# Reading a nanobody interface, one substitution at a time

The target is an attachment protein from Sphingomonadales, possibly just one domain of it. The binding site is a patch of helices and neighbouring loops, and the binder is a 118-residue nanobody.

Target: MKISDNTHVAVIDGERFVWLRNSGTEADPQLEAVDTPEMDGTNRSQGGQRHSITSGEPAGNDLDEAAHVAAVAEWLNHQAKTNKIENLIVVADKRSLGELRRHYHVELEQRLVGEIGKEMTNQSLGDITAAIAAA

Starting nanobody: QVQLQESGGGLVQAGGSLRLSCAGSGRTSDIAIVAWFRQAPGKEREFVSSIILSTDYIVYRDSVKGRFTIARDNAANAVYLQMNSLKPEDTAVYYCAAFVPSRFPYYWGQGTQVTVSS

Predicted starting complex, target first:
């Protein structure tokens, strides 16, 4: 699959979200991390809940993961509705991808150029680039 | 920019009921998802229930299905958690959390204690 210039890549699993953009070309893609004000710890710096509150017993992990994935989908929908995404590729494990699809807004669907059912949030940017190219 | 306050916690006997409320202030019109979590002493925080406000899509933890109900109260600008048939294992601090799509991750309330005596 080709990665055009200025394409965004969302790498998602049940616990993490990695937001990337191709700052290179289609012929020589260069994925780089894209930050948002919320991702740089703004909520933590306002005196909110910084305490070590951790999730419960593993038997409930899918429900916690569903809440995370729904939040990522709603964030992506917002980016699409505000014209901050030109083209989008989603890379997610198959469970997360199925959950994401439940929540896609039509504006996000119109910008979606590809989906890859692989868990890659722990992989290097180079490995993610290669996986997209091979798909 | 979003602040959440839980209320309605307290002490109740097993089999009893409580209704928790999560009231929002600030820019609450931007909230997309409201969720309830709980943390018992010495345990990890766990998901309880969530609602997507645009679609009313609801998820419950299996152990609370049929006993707990999440719902929104638009007139009060709040989300509540109705907890019925309470068990001692439901004893925890209950937190509400809100997701605003322009700001990631969730905003958290301060928590409200629920204690279920046998």
């Amino acid at each position: 699959m080709k990665i055009s210039d200025n394409t965004h890549v969302a790498v998602i699993d049940g616990e993490r979200f990695v937001w990337l953009r191709n700052s290179g070309t289609e012929a020589d893609p260069q994925l780089e991390a894209v930050d948002t004000p919320e991702m740089d710890g703004t909520n933590r710096s306002q005196g909110g809940q910084r305490h070590s509150i951790t999730s419960g017993e593993p038997a409930g992990n899918d429900l916690d993961e569903a809440a995370h994935v729904a939040a990522v989908a709603e964030w992506l929908n917002h980016q699409a509705k505000t014209n901050k995404i030109e083209n989008l590729i989603v890379v997610a494990d198959k469970r997360s991808l199925g959950e994401l699809r439940r929540h896609y807004h039509v504006e996000l669907e119109q910008r979606l150029v590809g989906e890859i059912g692989k868990e890659m949030t722990n992989q290097s940017l180079g490995d993610i680039t290669a996986a997209i190219a091979a798909a | 920019q979003v602040q959440l306050q839980e209320s309605g916690g307290g002490l109740v006997q097993a089999g009893g009921s409580l209704r928790l409320s999560c009231a929002g202030s600030g820019r609450t019109s931007d909230i997309a998802i409201v969720a309830w979590f709980r943390q018992a002493p010495g345990k990890e925080r766990e998901f309880v229930s969530s609602i997507i406000l645009s679609t009313d899509y609801i998820v419950y933890r299996d152990s609370v299905k049929g006993r707990f109900t999440i719902a929104r109260d638009n007139a009060a600008n709040a989300v509540y958690l109705q907890m019925n048939s309470l068990k001692p294992e439901d004893t925890a601090v209950y937190y509400c959390a809100a997701f605003v799509p322009s700001r990631f991750p969730y905003y958290w309330g301060q928590g409200t204690q629920v204690t279920v005596s046998s």

Numbering runs sequentially along each chain, without an antibody scheme. All structures and effects here are computed predictions, not measurements. Each variant changes the nanobody and is compared with the reference, the best design so far.

## CDR2 and the middle of CDR3

Problem: Does I52->Q tend to improve or spoil predicted binding?

Solution: It tends to spoil it. I52, in CDR2, rests against target E74 and H103, while the glutamine variant finds no reliable pose. A longer, polar side chain may fit poorly here.

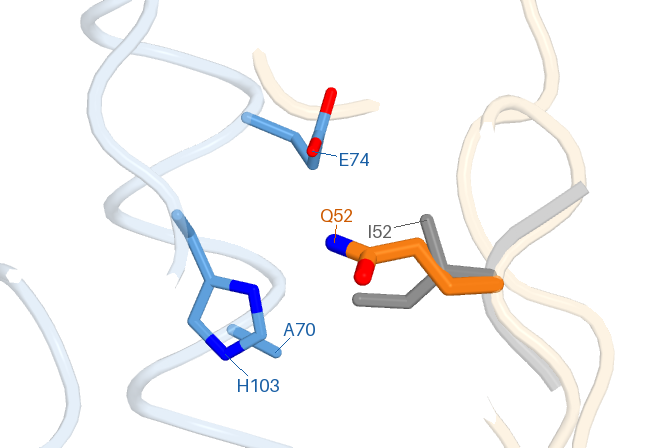
I52->Q laid onto the reference pose, with the old side chain gray, the new one orange and target A70, E74 and H103 blue. Each close-up shows one of several predicted models, with close polar atoms joined by dashes; a bond that most other predictions lack is treated as absent in the text.

Problem: Does the prediction for I58->T favour binding or disfavour it?

Solution: Neither, it seems. Neither side chain makes lasting contact with the target. The pose moves and nanobody R103 leaves target E38, but the reference stays.

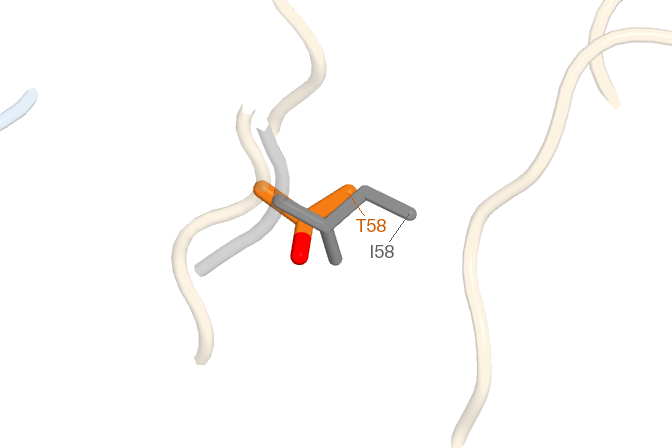
I58->T, with no target residue near enough to draw.

Problem: In predicted binding, is P101->A an improvement or a regression?

Solution: A regression. P101, in CDR3, lies against target H78, and its backbone hydrogen-bonds to target W75. With alanine the pose becomes uncertain, perhaps because proline's ring holds the loop in shape.

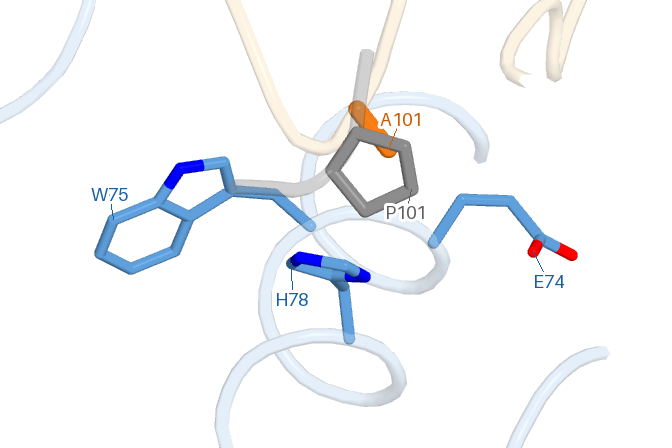
P101->A beside target E74, W75 and H78.

Problem: A colleague asks whether R103->G is predicted to bind more poorly or more strongly. Your opinion?

Solution: More strongly, so it becomes the reference. Arginine touches target E38, whereas glycine has no steady partner, and the nanobody repositions. Losing a contact does not explain the gain, though less bulk or a freer backbone might.

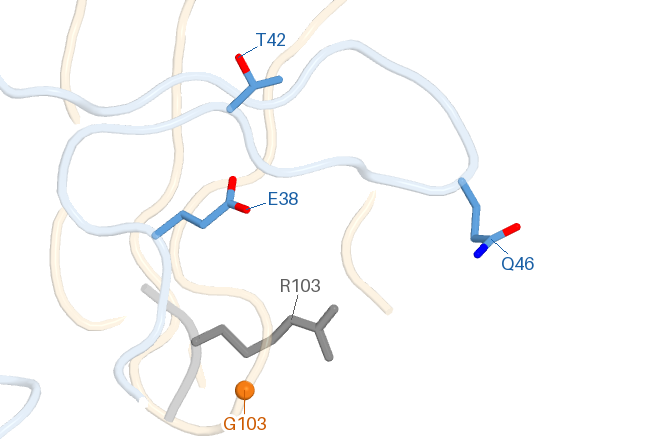
R103->G near target E38, T42 and Q46.

Problem: How would predicted binding shift with I52->H?

Solution: It would likely weaken. I52 now sits against target A70 and H103, and histidine leaves no dependable pose. Like glutamine, it may be too large or polar for this spot.

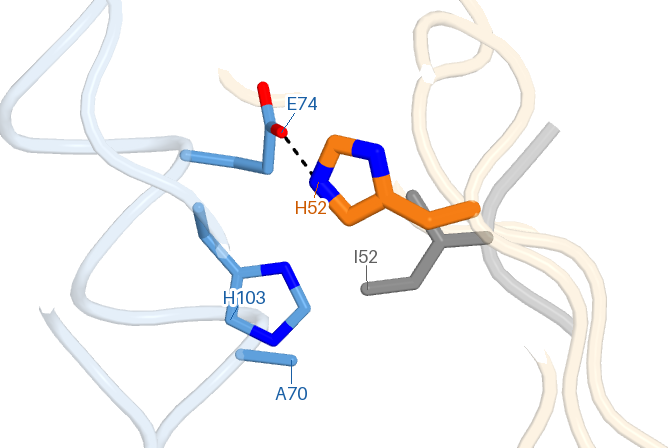
I52->H beside target A70, E74 and H103.

Problem: Is the modelled interaction likely to be reinforced by Y57->R?

Solution: No, likely undermined. Y57, in CDR2, hydrogen-bonds to target E99 and leans on target H103. Arginine keeps the H103 contact but loses the bond and brings positive charge close to target R102, which probably repels it.

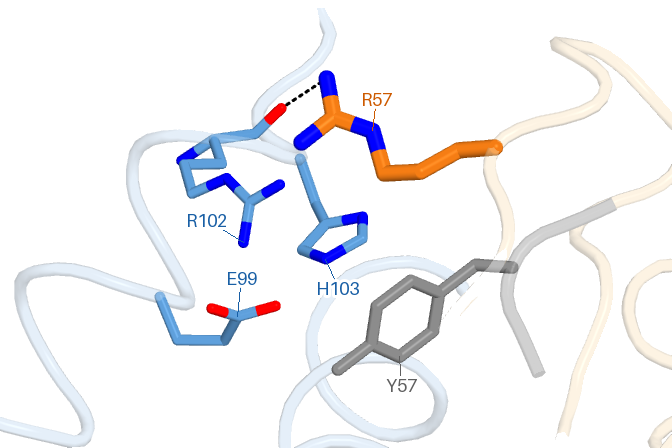
Y57->R among target E99, R102 and H103.

## CDR3 along the target's loop and helix

Problem: Does Y106->W tend to improve or spoil predicted binding?

Solution: It tends to improve it, and the reference now carries R103->G/Y106->W. Tyrosine touches target I53, while tryptophan, in an altered pose, settles against target M39. Its broad ring plausibly suits methionine's flexible, nonpolar side chain.

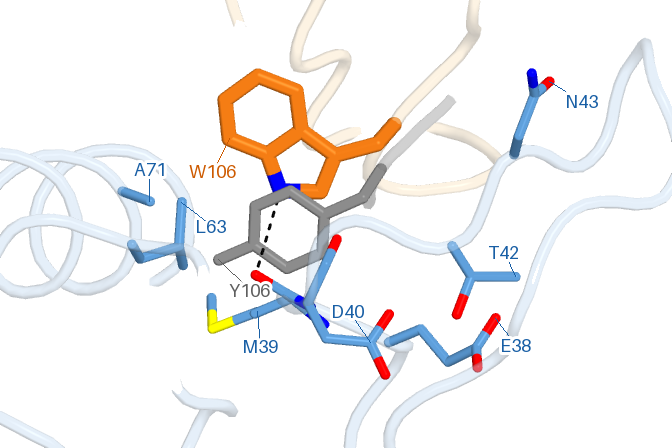
Y106->W near target E38, M39, D40 and L63.

Problem: Does the prediction for W106->F favour binding or disfavour it?

Solution: Disfavours it. The pose changes, and phenylalanine keeps target M39 while also reaching target L63, so the contacts alone do not explain the drop. Tryptophan's larger ring or its NH donor may matter.

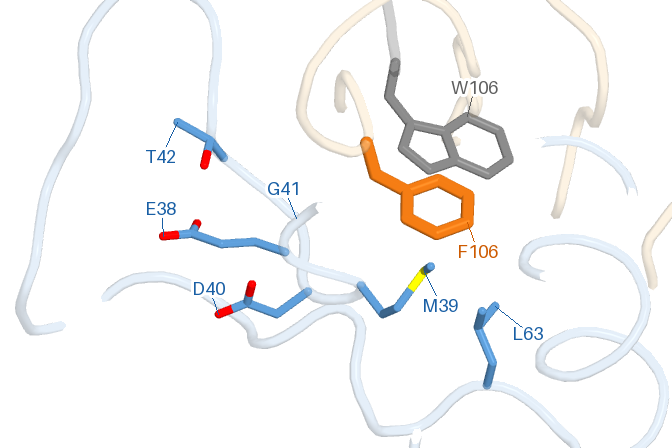
W106->F near target M39, D40, G41 and L63.

Problem: In predicted binding, is P101->Q an improvement or a regression?

Solution: A regression. Glutamine meets target H78 just as proline does, but the nanobody shifts. Together with the alanine result, this suggests that proline's rigidity counts beyond the contact itself.

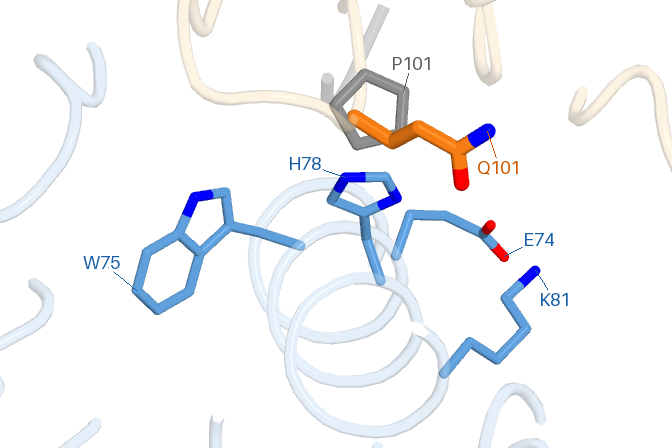
P101->Q beside target E74, W75, H78 and K81.

## CDR2 against the target's helices

Problem: My colleague wonders whether V59->Y is predicted to bind more poorly or more strongly. What do you think?

Solution: More strongly, and it joins the reference. Valine touches target D64 and A66. Tyrosine spans target A66, A70, E99 and H103, hydrogen-bonding to the last two, so it seems to supply both nonpolar cover and a well-placed hydroxyl. As the pose adjusts, nanobody I52 gains target E74 and nanobody P101 gains target W75, although Y57 gives up its bond to target E99.

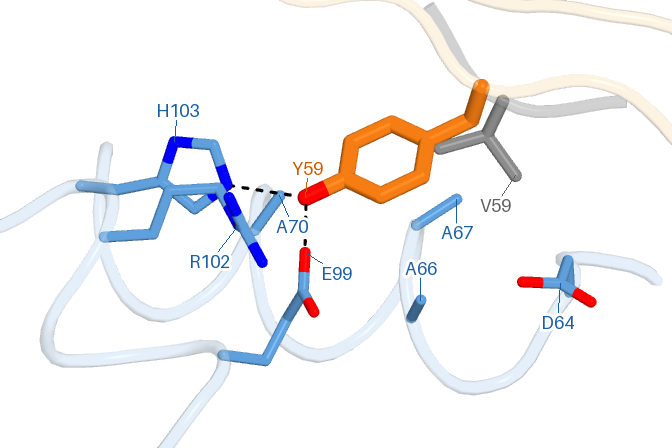
V59->Y among target A66, A70, E99 and H103.

Problem: How would predicted binding shift with I52->V?

Solution: It would probably not shift, and I52 stays. Valine keeps target E74 and adds target H103. Nanobody S54 and T55 gain hydrogen bonds to those residues, respectively, while W106 loses one to the backbone of target M39. These changes may offset each other.

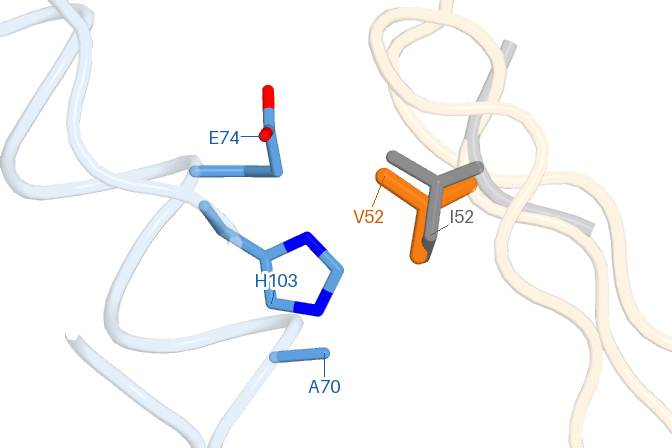
I52->V beside target A70, E74 and H103.

Problem: Is the modelled interaction likely to be reinforced by Y57->N?

Solution: No, likely undermined, and badly. Y57 now hydrogen-bonds to target R102 and lies against both R102 and H103. Asparagine retains only H103, probably because it is too short to reach the arginine.

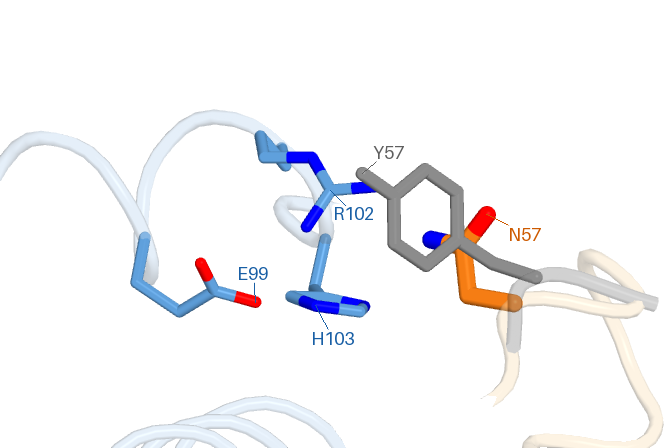
Y57->N near target E99, R102 and H103.

Problem: Does Y59->N tend to improve or spoil predicted binding?

Solution: It tends to spoil it severely. Tyrosine's packing and its bonds to target E99 and H103 vanish, and asparagine finds no stable partner. The pose moves, trading contacts elsewhere. Polarity without reach appears insufficient.

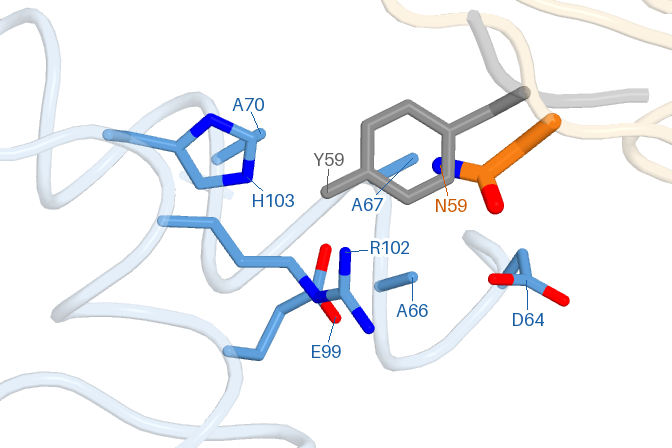
Y59->N near target A66, A70, E99 and H103.

## Aromatic positions in CDR3 and CDR2

Problem: Does the prediction for F99->L favour binding or disfavour it?

Solution: Strongly disfavours it. Nanobody F99, in CDR3, nestles among target M39, A71, E74 and W75, whereas leucine reaches only A71. Nanobody F104 gains target P37, but P105 loses target P37 and E38, and W106 loses its bond to target M39. The ring may support that whole stretch of CDR3.

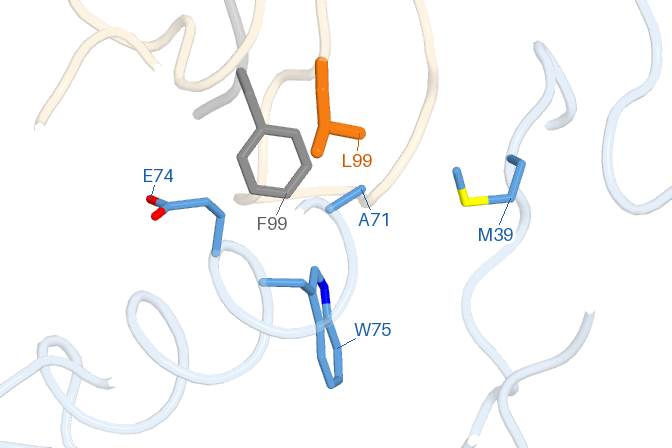
F99->L among target M39, A71, E74 and W75.

Problem: In predicted binding, is Y57->L an improvement or a regression?

Solution: A regression. Leucine preserves the packing against target R102 and H103 but cannot hydrogen-bond to R102, and nanobody W106 loses its bond to target M39. Leucine costs less than asparagine, suggesting that both bulk and the hydroxyl contribute.

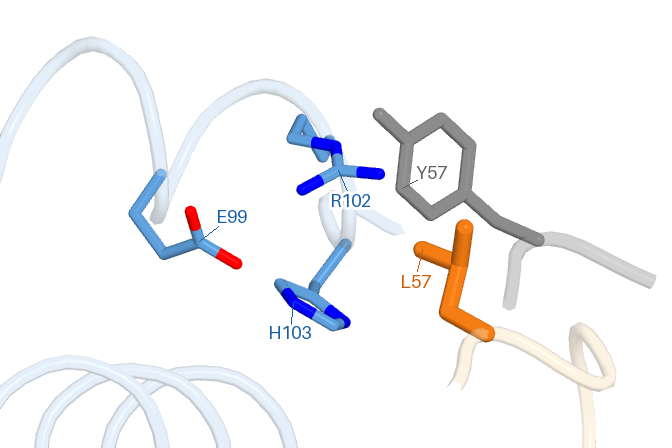
Y57->L near target E99, R102 and H103.

Problem: A colleague asks whether F99->I is predicted to bind more poorly or more strongly. Your view?

Solution: Far more poorly. Phenylalanine bridges target M39, A71, E74 and W75, while isoleucine yields no trustworthy pose. As with leucine, being hydrophobic seems not to replace a flat ring.

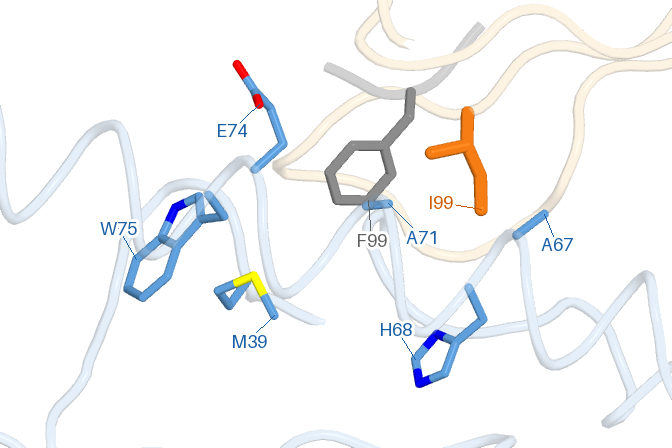
F99->I near target M39, A71, E74 and W75.

## What this target wants

The best design carries V59->Y/R103->G/Y106->W. Its predicted binding is far better than the starting nanobody's, and its modelled interface is confident.

Final nanobody: QVQLQESGGGLVQAGGSLRLSCAGSGRTSDIAIVAWFRQAPGKEREFVSSIILSTDYIYYRDSVKGRFTIARDNAANAVYLQMNSLKPEDTAVYYCAAFVPSGFPWYWGQGTQVTVSS

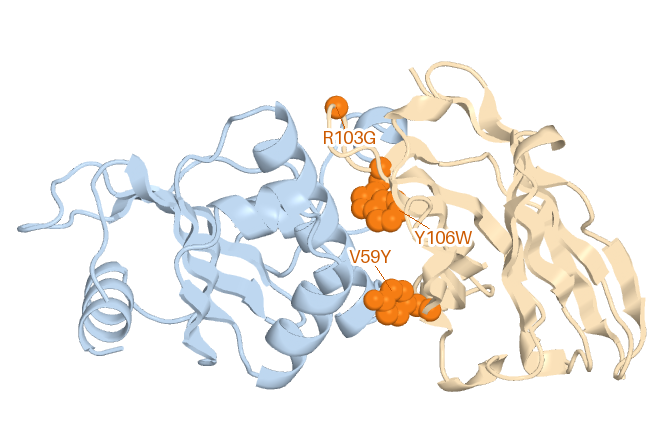
The final complex, with the target pale blue, the nanobody pale orange and the changed side chains as orange spheres.

The predictions favour aromatic side chains at the main anchors. In CDR3, F99 fits between target M39 and the helix bearing A71, E74 and W75. W106 hydrogen-bonds to the backbone of target M39 and D40 and lies against D40, G41 and L63. In CDR2, tyrosines combine packing with hydrogen bonds, Y59 bonding to target E99 and H103, and Y57 to target R102.

Around these anchors, the models favour proline at 101, against target W75 and H78, glycine over arginine at 103, and isoleucine or valine at 52. Position 58 tolerates threonine. The framework also takes part, with F47 against target L63, D64 and A67 and R45 forming a salt bridge to target D62, though no variant tests these positions.

The predictions argue against larger polar residues at 52, positive charge or loss of the ring at 57, short side chains at 59, aliphatic replacements at 99, alanine or glutamine at 101, and smaller rings at 106.